# Mutations at the interface of a nanobody and a DUF4440 domain-containing protein

Target, a DUF4440 domain-containing protein from the Telluria group: MDVQANVNVVKQCYDAFQKGDIASLKSYFDEDISWELPAVPGVDFTGRRHGSARVMEFFEKMGAAQEVNVFEPMEFIAQGSRVVVLGHYAFTVRATGKQFASDWAHIFTVRDGKVTALREFFDTHVAEAAYR

Starting nanobody (VHH): EVQLVESGGGVVQPGGSLRLSCAASGFDFGSYFMYWYRQAAGIERELIASIGFLGFADYVDSVKGRFTISRDNSENTMYLQMNSLRAEDTGLYYCAARPWFGPGYGDRNLYWGQGTLVTVSS

In silico complex, binder last:
Amino acid sequence: MDVQANVNVVKQCYDAFQKGDIASLKSYFDEDISWELPAVPGVDFTGRRHGSARVMEFFEKMGAAQEVNVFEPMEFIAQGSRVVVLGHYAFTVRATGKQFASDWAHIFTVRDGKVTALREFFDTHVAEAAYR
Amino acid sequence: EVQLVESGGGVVQPGGSLRLSCAASGFDFGSYFMYWYRQAAGIERELIASIGFLGFADYVDSVKGRFTISRDNSENTMYLQMNSLRAEDTGLYYCAARPWFGPGYGDRNLYWGQGTLVTVSS
């Protein structure tokens, strides 16, 4: 798979995500996908997950806990099997009513048209504060 | 057009059971979060149970262990099995729904059914 095809897989993931199309989103994930967010104390869907079933649980828990206000992938940087996306999001935590916003980075690994890994970086301080 | 239609309400004695249904149409049911709310006379409508698109359920303490929420995505239907009913469970029971994800959605933007009445009396 060439670099542009890998970028297109990632863009299709974001399109499915923004449409709430769970079936399409799952279809882009390798069965053994590695999924990593920084652990945020008190936020049980953060940290590491393995396998596409566990990743779908992440999306369910996140949707249950947070209302999306803004989700903007902004810059795509790709080389080989890696696609790095820089973006911005803002959420309202449903249980507390508090908002947080962060720039973020998503580091995808794409092989044979499937996402095999995601690692996310974001401002864990603002997220943790919104959950308290 | 989004429609949610509750059924299964009725009159039951304390300690009895009822099963409520919510038939859904007009949206991709498998991508929606579903909810049961209830409203007793003179009180605000309160959330009592929720269920995600994978079937993970959550409950308020007052119904935990007595009520079970479930969904059948192949039939576009959500259920509430209510056991060990008490007088304080009397009220109008509403089905509610929202998409899993999307800009601008909040809890105020729920789709609502018309409600089904549950009366628990001796």

The site on the target comprised a helix-loop-helix stretch from Phe17 to Ala23, a helical face from Met56 to Ala64, the strand residues Glu67 and Val68, and Arg94 in a loop. Both chains were numbered sequentially, without an antibody numbering scheme. All structures and binding outcomes here were computational predictions, and none came from an experiment.

In the starting model, the nanobody's CDR2 gathered around target Glu60. CDR1 reached target Gly20 and the helical face, while CDR3 extended from target Phe17 and Phe59 to the strand and Arg94. Each mutant was made from, and compared with, the best design up to that point, termed the baseline.

## The CDR2 edge and side chains in CDR1 and CDR3

The F56S mutant was expected to be a stronger binder than the starting design. In CDR2, the ring of Phe56 had rested against target Glu60, whereas serine formed a hydrogen bond with it. A polar side chain probably suited the surroundings of this carboxylate better than a hydrophobic ring did. F56S was carried into the baseline.

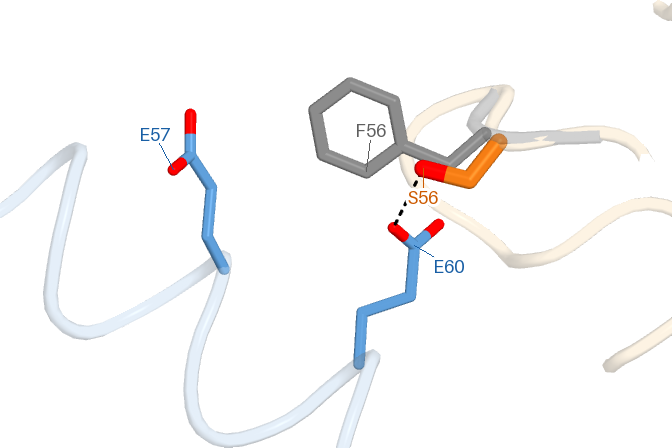
F56S beside target Glu57 and Glu60, with the old side chain in gray, the new one in orange and target residues in blue. The close-ups each come from a single predicted structure, whose polar contacts are dashed; the discussion ignores those that don't recur across predictions.

S31R, in CDR1, left predicted binding about the same and was not retained. Ser31 had hydrogen-bonded to the backbone of target Gly20. Arginine bonded to the backbone of target Lys19 instead, lay along Gly20 and Asp21, and formed a salt bridge with Asp21; a like-charge approach between binder Asp28 and target Asp21 also disappeared. The cost of ordering and desolvating a long, charged side chain may have offset these gains.

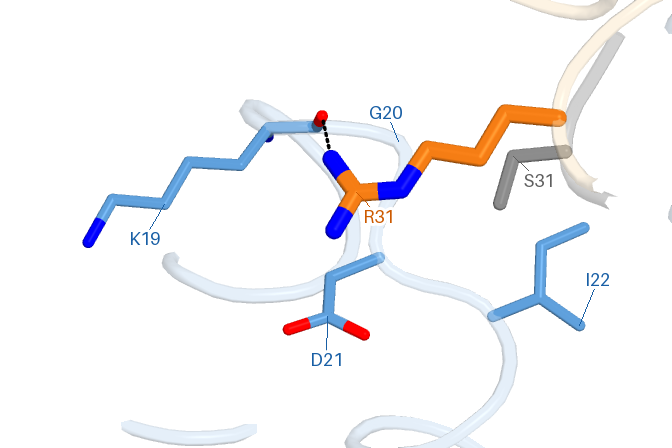
S31R with target Lys19, Gly20, Asp21 and Ile22.

With G102S in CDR3, the nanobody was expected to bind about as well as the baseline, which stayed as it was. Serine, like glycine, only grazed target Val68. Neighbouring binder Pro103 gained contact with target Gln18, to no evident benefit.

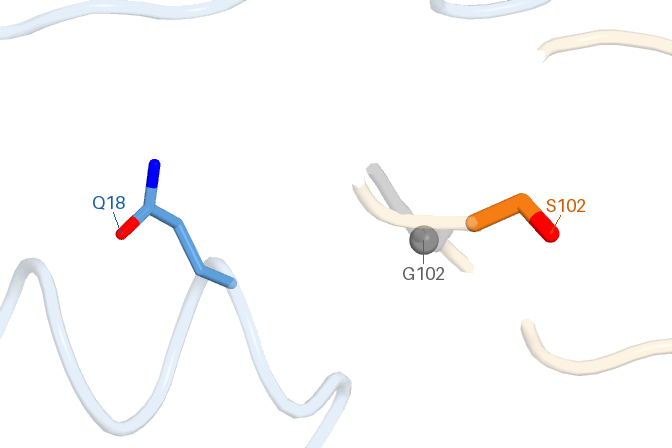
G102S with target Gln18.

## CDR1 and CDR2 at the Gly20 loop and the Glu60 helix

S31T+G52E was expected to be a far weaker binder. Thr31 lost the hydrogen bond to the target Gly20 backbone, and in CDR2, Glu52 pressed a negative charge against target Glu60, which glycine had scarcely reached. Binder Gly55 lost its backbone hydrogen bond to Glu60, and binder Phe53 its contact with target Phe59, although binder Asp28 was no longer near target Asp21. Repulsion and crowding at Glu60 were plausible causes, but the effects of the two mutations could not be separated.

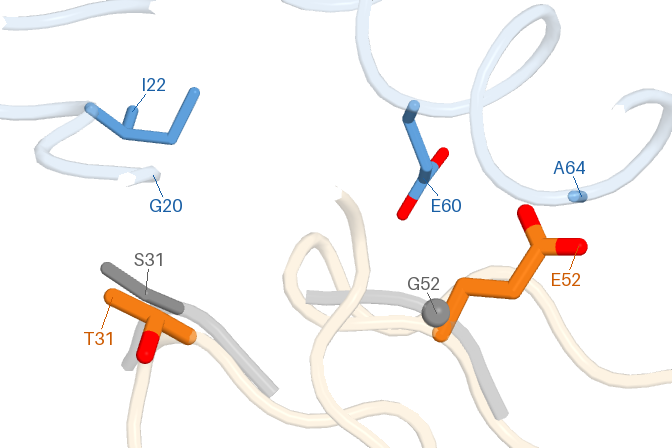
S31T+G52E with target Gly20, Ile22, Glu60 and Ala64.

Much weaker binding was predicted for F33L+Y105F, and the complex could not be modelled reliably. In the baseline, Phe33 of CDR1 lay over target Glu60, Gly63 and Ala64, while Tyr105 of CDR3 only brushed target Glu67. Its fuller contact made Phe33 the likelier source of the loss, though this pair did not establish that.

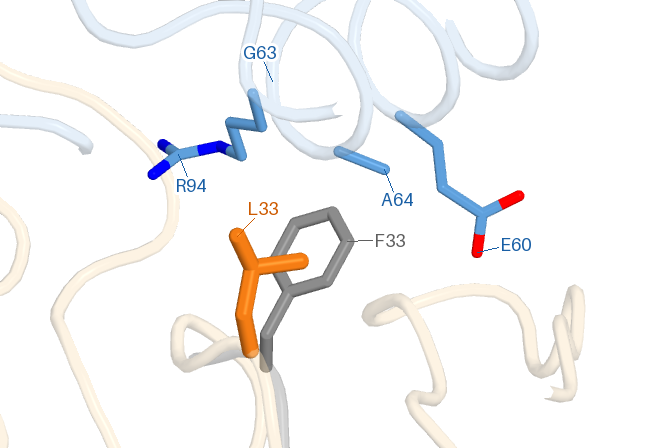
F33L with target Glu60, Gly63, Ala64 and Arg94.

F33P on its own was expected to give a far weaker binder, and it too yielded no dependable binding geometry. Target Gly63 and Ala64 offered little side-chain bulk, and such a patch of helix can accommodate a flat aromatic ring. Proline removed that ring along with a backbone NH, so it may have both uncovered the patch and distorted the end of CDR1.

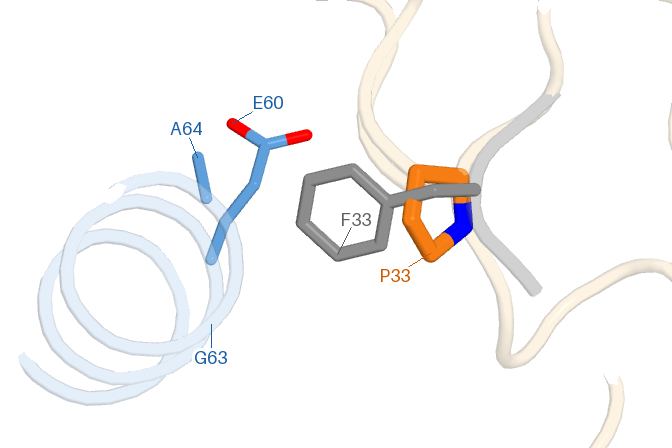
F33P superimposed on the baseline pose, with target Glu60, Gly63 and Ala64.

The CDR2 mutation F53L sharply reduced predicted binding. Phe53 had bridged target Ile22, Phe59 and Glu60, with its backbone hydrogen-bonded to Glu60, whereas the mutant could not be placed on the target with any certainty. Since leucine is also hydrophobic, the result suggested that this surface required the size or shape of the ring.

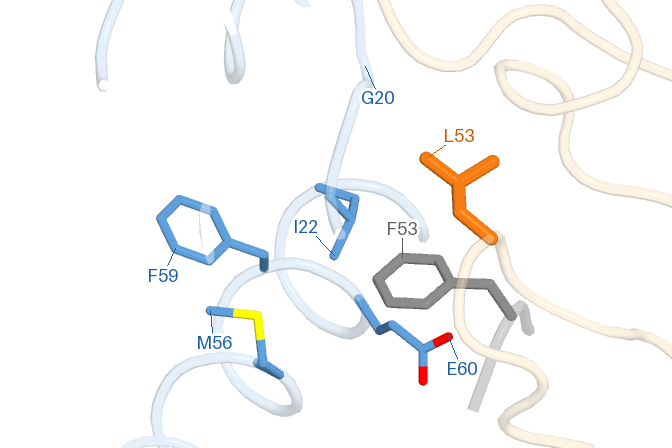
F53L with target Gly20, Ile22, Met56, Phe59 and Glu60.

A weaker binder was expected from G30S+S56F. Position 30 in CDR1 had no persistent target contact as either glycine or serine. Restoring Phe56 exchanged the hydrogen bond to target Glu60 for the original ring contact, and a new contact between binder Pro103 and target Val68 did not compensate. The outcome agreed with that of F56S alone, although a contribution from G30S could not be excluded.

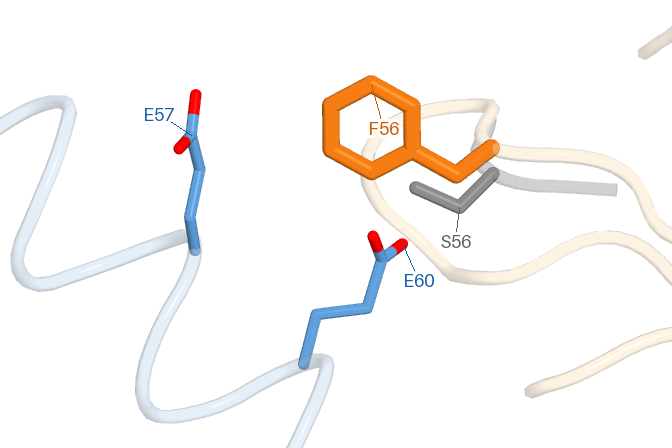
S56F with target Glu57 and Glu60.

The S56R mutant was expected to be neither appreciably stronger nor weaker, so Ser56 was kept. Arginine made only glancing contact with target Glu60 and Ala64, with no hydrogen bond or salt bridge. The serine hydrogen bond therefore appeared dispensable, and the earlier gain may have come mainly from replacing phenylalanine with something polar.

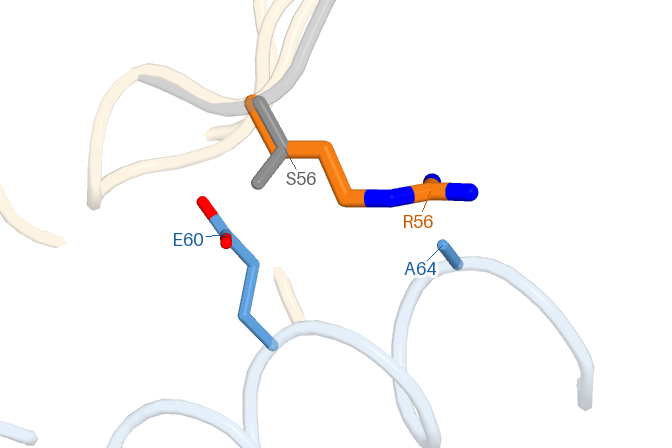
S56R with target Glu60 and Ala64.

S31L was expected to make the nanobody a much weaker binder. Leucine gave up the hydrogen bond to the target Gly20 backbone and merely skimmed Gly20 and Ile22. Binder Asp28 no longer approached target Asp21, but this did not rescue the mutant. As serine and arginine had both bonded to this stretch of target backbone, leaving it without a polar partner was a likely source of the penalty.

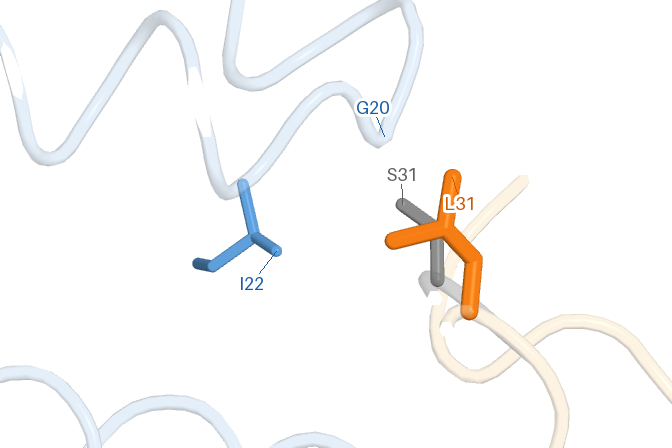
S31L with target Gly20 and Ile22.

## CDR1 and CDR3 near the Gly20 loop and the strand

For S31N+Y105P, the expectation was a stronger binder, and both mutations joined F56S in the baseline. Asn31 sat against target Gly20 and hydrogen-bonded to the backbone of both Gly20 and Ile22, where serine had bonded only to Gly20. An amide can donate and accept hydrogen bonds, which suits exposed backbone. Pro105 lost the tyrosine's marginal contact with target Glu67 but may have stiffened CDR3. Neither mutation was tested alone, so the gain belonged to the pair.

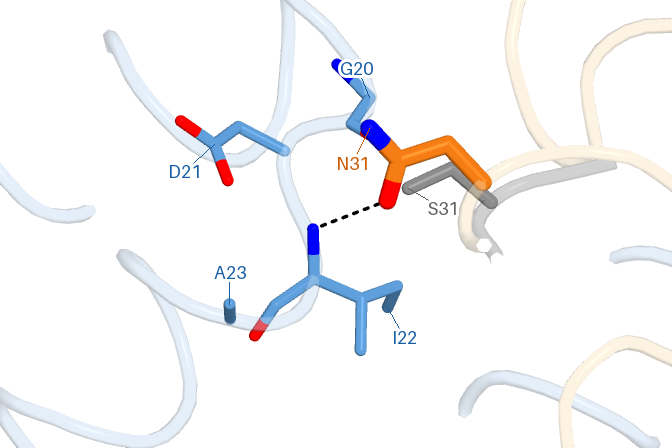
S31N with target Gly20, Asp21, Ile22 and Ala23.

P99L, in CDR3, strengthened predicted binding further and was carried forward. Pro99 had made no lasting contact with the target, and leucine just reached target Lys19 and Gly20. Such light contact did not fully explain the gain. Replacing proline may also have allowed the adjacent binder Trp100 and Phe101 to settle differently.

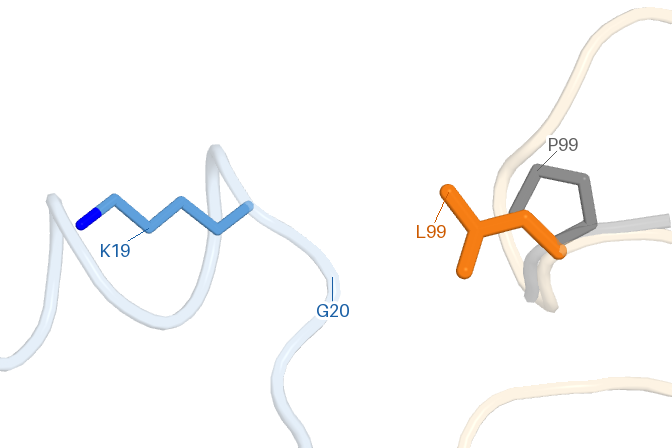
P99L with target Lys19 and Gly20.

## Hydrophobic side chains of CDR2 and CDR3

The F53R mutant was expected to be a far weaker binder, and its position on the target was uncertain. The mutation put a flexible, charged side chain where the CDR2 ring had met target Ile22, Phe59 and Glu60. Any attraction to Glu60 was apparently insufficient. Together with F53L, this pointed to a need for aromatic packing at position 53.

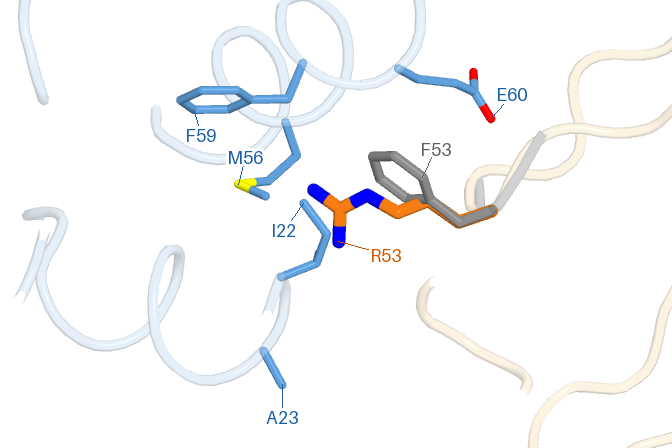
F53R superimposed on the baseline pose, with target Ile22, Ala23, Met56, Phe59 and Glu60.

L99V lowered the expected binding strength, and Leu99 remained in the baseline. The shorter, β-branched valine lost the light contact with target Lys19 and Gly20. The absence of proline thus seemed not to be the whole advantage of leucine, whose reach or backbone preferences probably mattered as well.

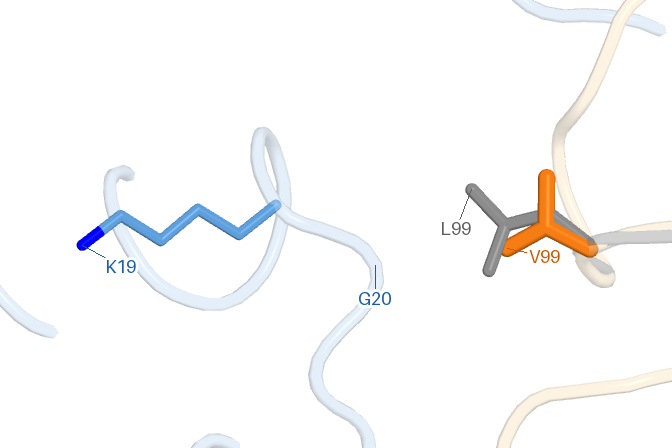
L99V with target Lys19 and Gly20.

A far weaker binder was expected from L54N, for which no trustworthy complex emerged. Leu54 of CDR2 had lain along target Met56, Glu57 and Glu60, with its backbone hydrogen-bonded to Glu60. Asparagine is similar in size but polar, and was presumably a poor match for the methionine and the aliphatic portions of the glutamates.

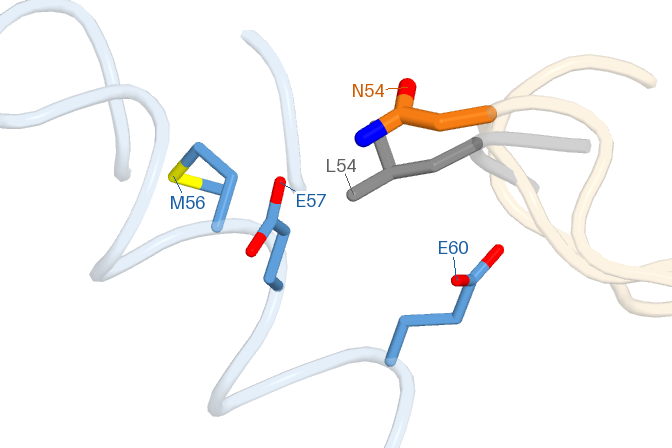
L54N superimposed on the baseline pose, with target Met56, Glu57 and Glu60.

Predicted binding fell steeply with G52A+L54E, and the mutant's contacts could not be assigned reliably. Glu54 would have replaced the leucine's nonpolar contact with a negative charge beside target Glu57 and Glu60. Ala52 added a methyl group where glycine had just met Glu60. Either change could have disturbed CDR2, although L54N had already shown position 54 to be sensitive by itself.

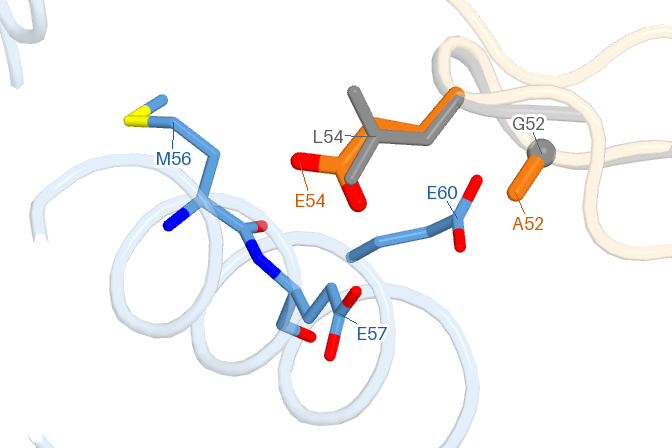
G52A+L54E superimposed on the baseline pose, with target Met56, Glu57 and Glu60.

W100F, in CDR3, was expected to be a weaker binder. In the baseline, Trp100 contacted target Phe17, Gly20, Ile22, Phe59, Met62 and Gly63, and hydrogen-bonded to the Gly20 backbone. Phenylalanine stayed against Phe17, Gly20 and Ile22 but lost the remaining contacts and that bond. Its backbone gained a hydrogen bond to target Arg94, and binder Asn31 gained contact with target Asp21. These apparently did not replace the breadth and NH donor of the indole.

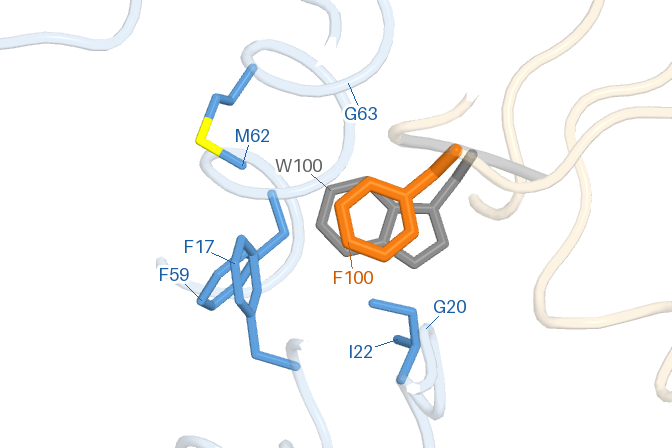
W100F with target Phe17, Gly20, Ile22, Phe59, Met62 and Gly63.

With F101G, the nanobody was expected to be a much weaker binder. Phe101 of CDR3 had rested against target Lys19, Gly20 and Val68, and glycine kept only the main-chain hydrogen bond with Val68. The hydrogen bond from binder Trp100 also moved from the backbone of target Gly20 to that of Phe59. The ring therefore seemed to contribute directly, and it may have helped to position its neighbour.

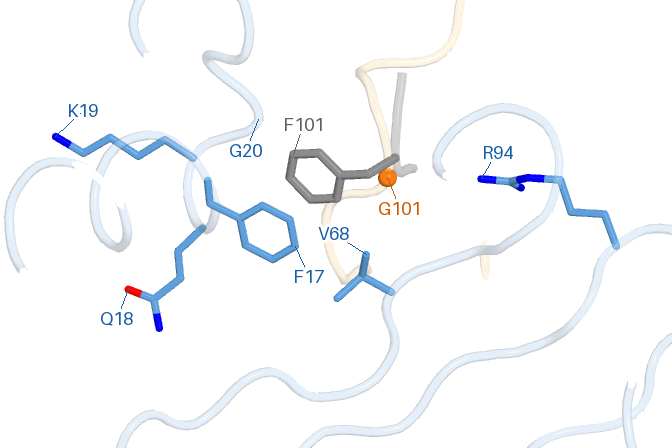
F101G with target Phe17, Gln18, Lys19, Gly20, Val68 and Arg94.

## The interface as a whole

The best design overall carried S31N+F56S+P99L+Y105P. It was expected to be a far stronger binder than the starting nanobody, and its interface was modelled with confidence.

Final nanobody: EVQLVESGGGVVQPGGSLRLSCAASGFDFGNYFMYWYRQAAGIERELIASIGFLGSADYVDSVKGRFTISRDNSENTMYLQMNSLRAEDTGLYYCAARLWFGPGPGDRNLYWGQGTLVTVSS

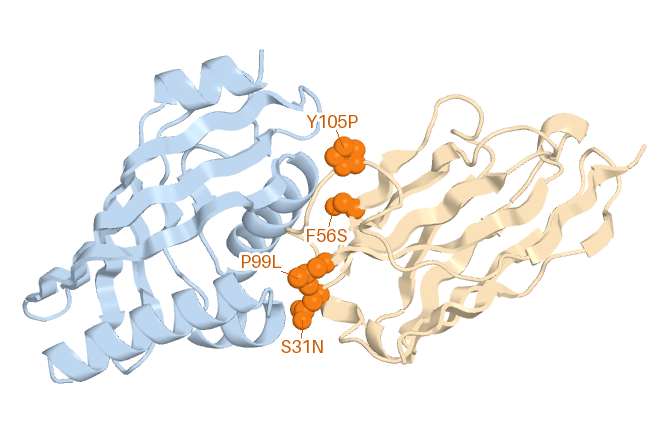
The final complex, with the target in pale blue, the binder in pale orange and side chains that differ from the start as orange spheres.

The predictions favored a binder whose interface was carried by large hydrophobic side chains. Binder Phe33 covered the helix at target Gly63 and Ala64, Phe53 met target Ile22 and Phe59, and Leu54 lay against target Met56. In CDR3, Trp100 spanned the surface from target Phe17 to Met62, and Phe101 reached from target Lys19 to Val68. Every mutant that altered one of these residues was predicted to bind more weakly, even with changes as conservative as F53L or W100F.

Around this core, the predictions favored polar partners for target Glu60 and the backbone near Gly20. Glu60 was held by the backbone of binder residues 53 to 55, with serine or arginine preferred to phenylalanine at position 56. Binder position 31 did best with a side chain that hydrogen-bonded to the target backbone, most successfully asparagine in combination with Pro105. At binder position 99, leucine was preferred to proline and valine.

The predictions argued against shrinking the core rings, placing polar or charged residues at binder positions 53 and 54, and using leucine at position 31. Adding acidic residues near target Glu60 or enlarging binder Gly52 also appeared unfavorable, although that evidence came only from double mutants. Arginine placed near the target's acidic residues brought no predicted gain, even where it formed a salt bridge.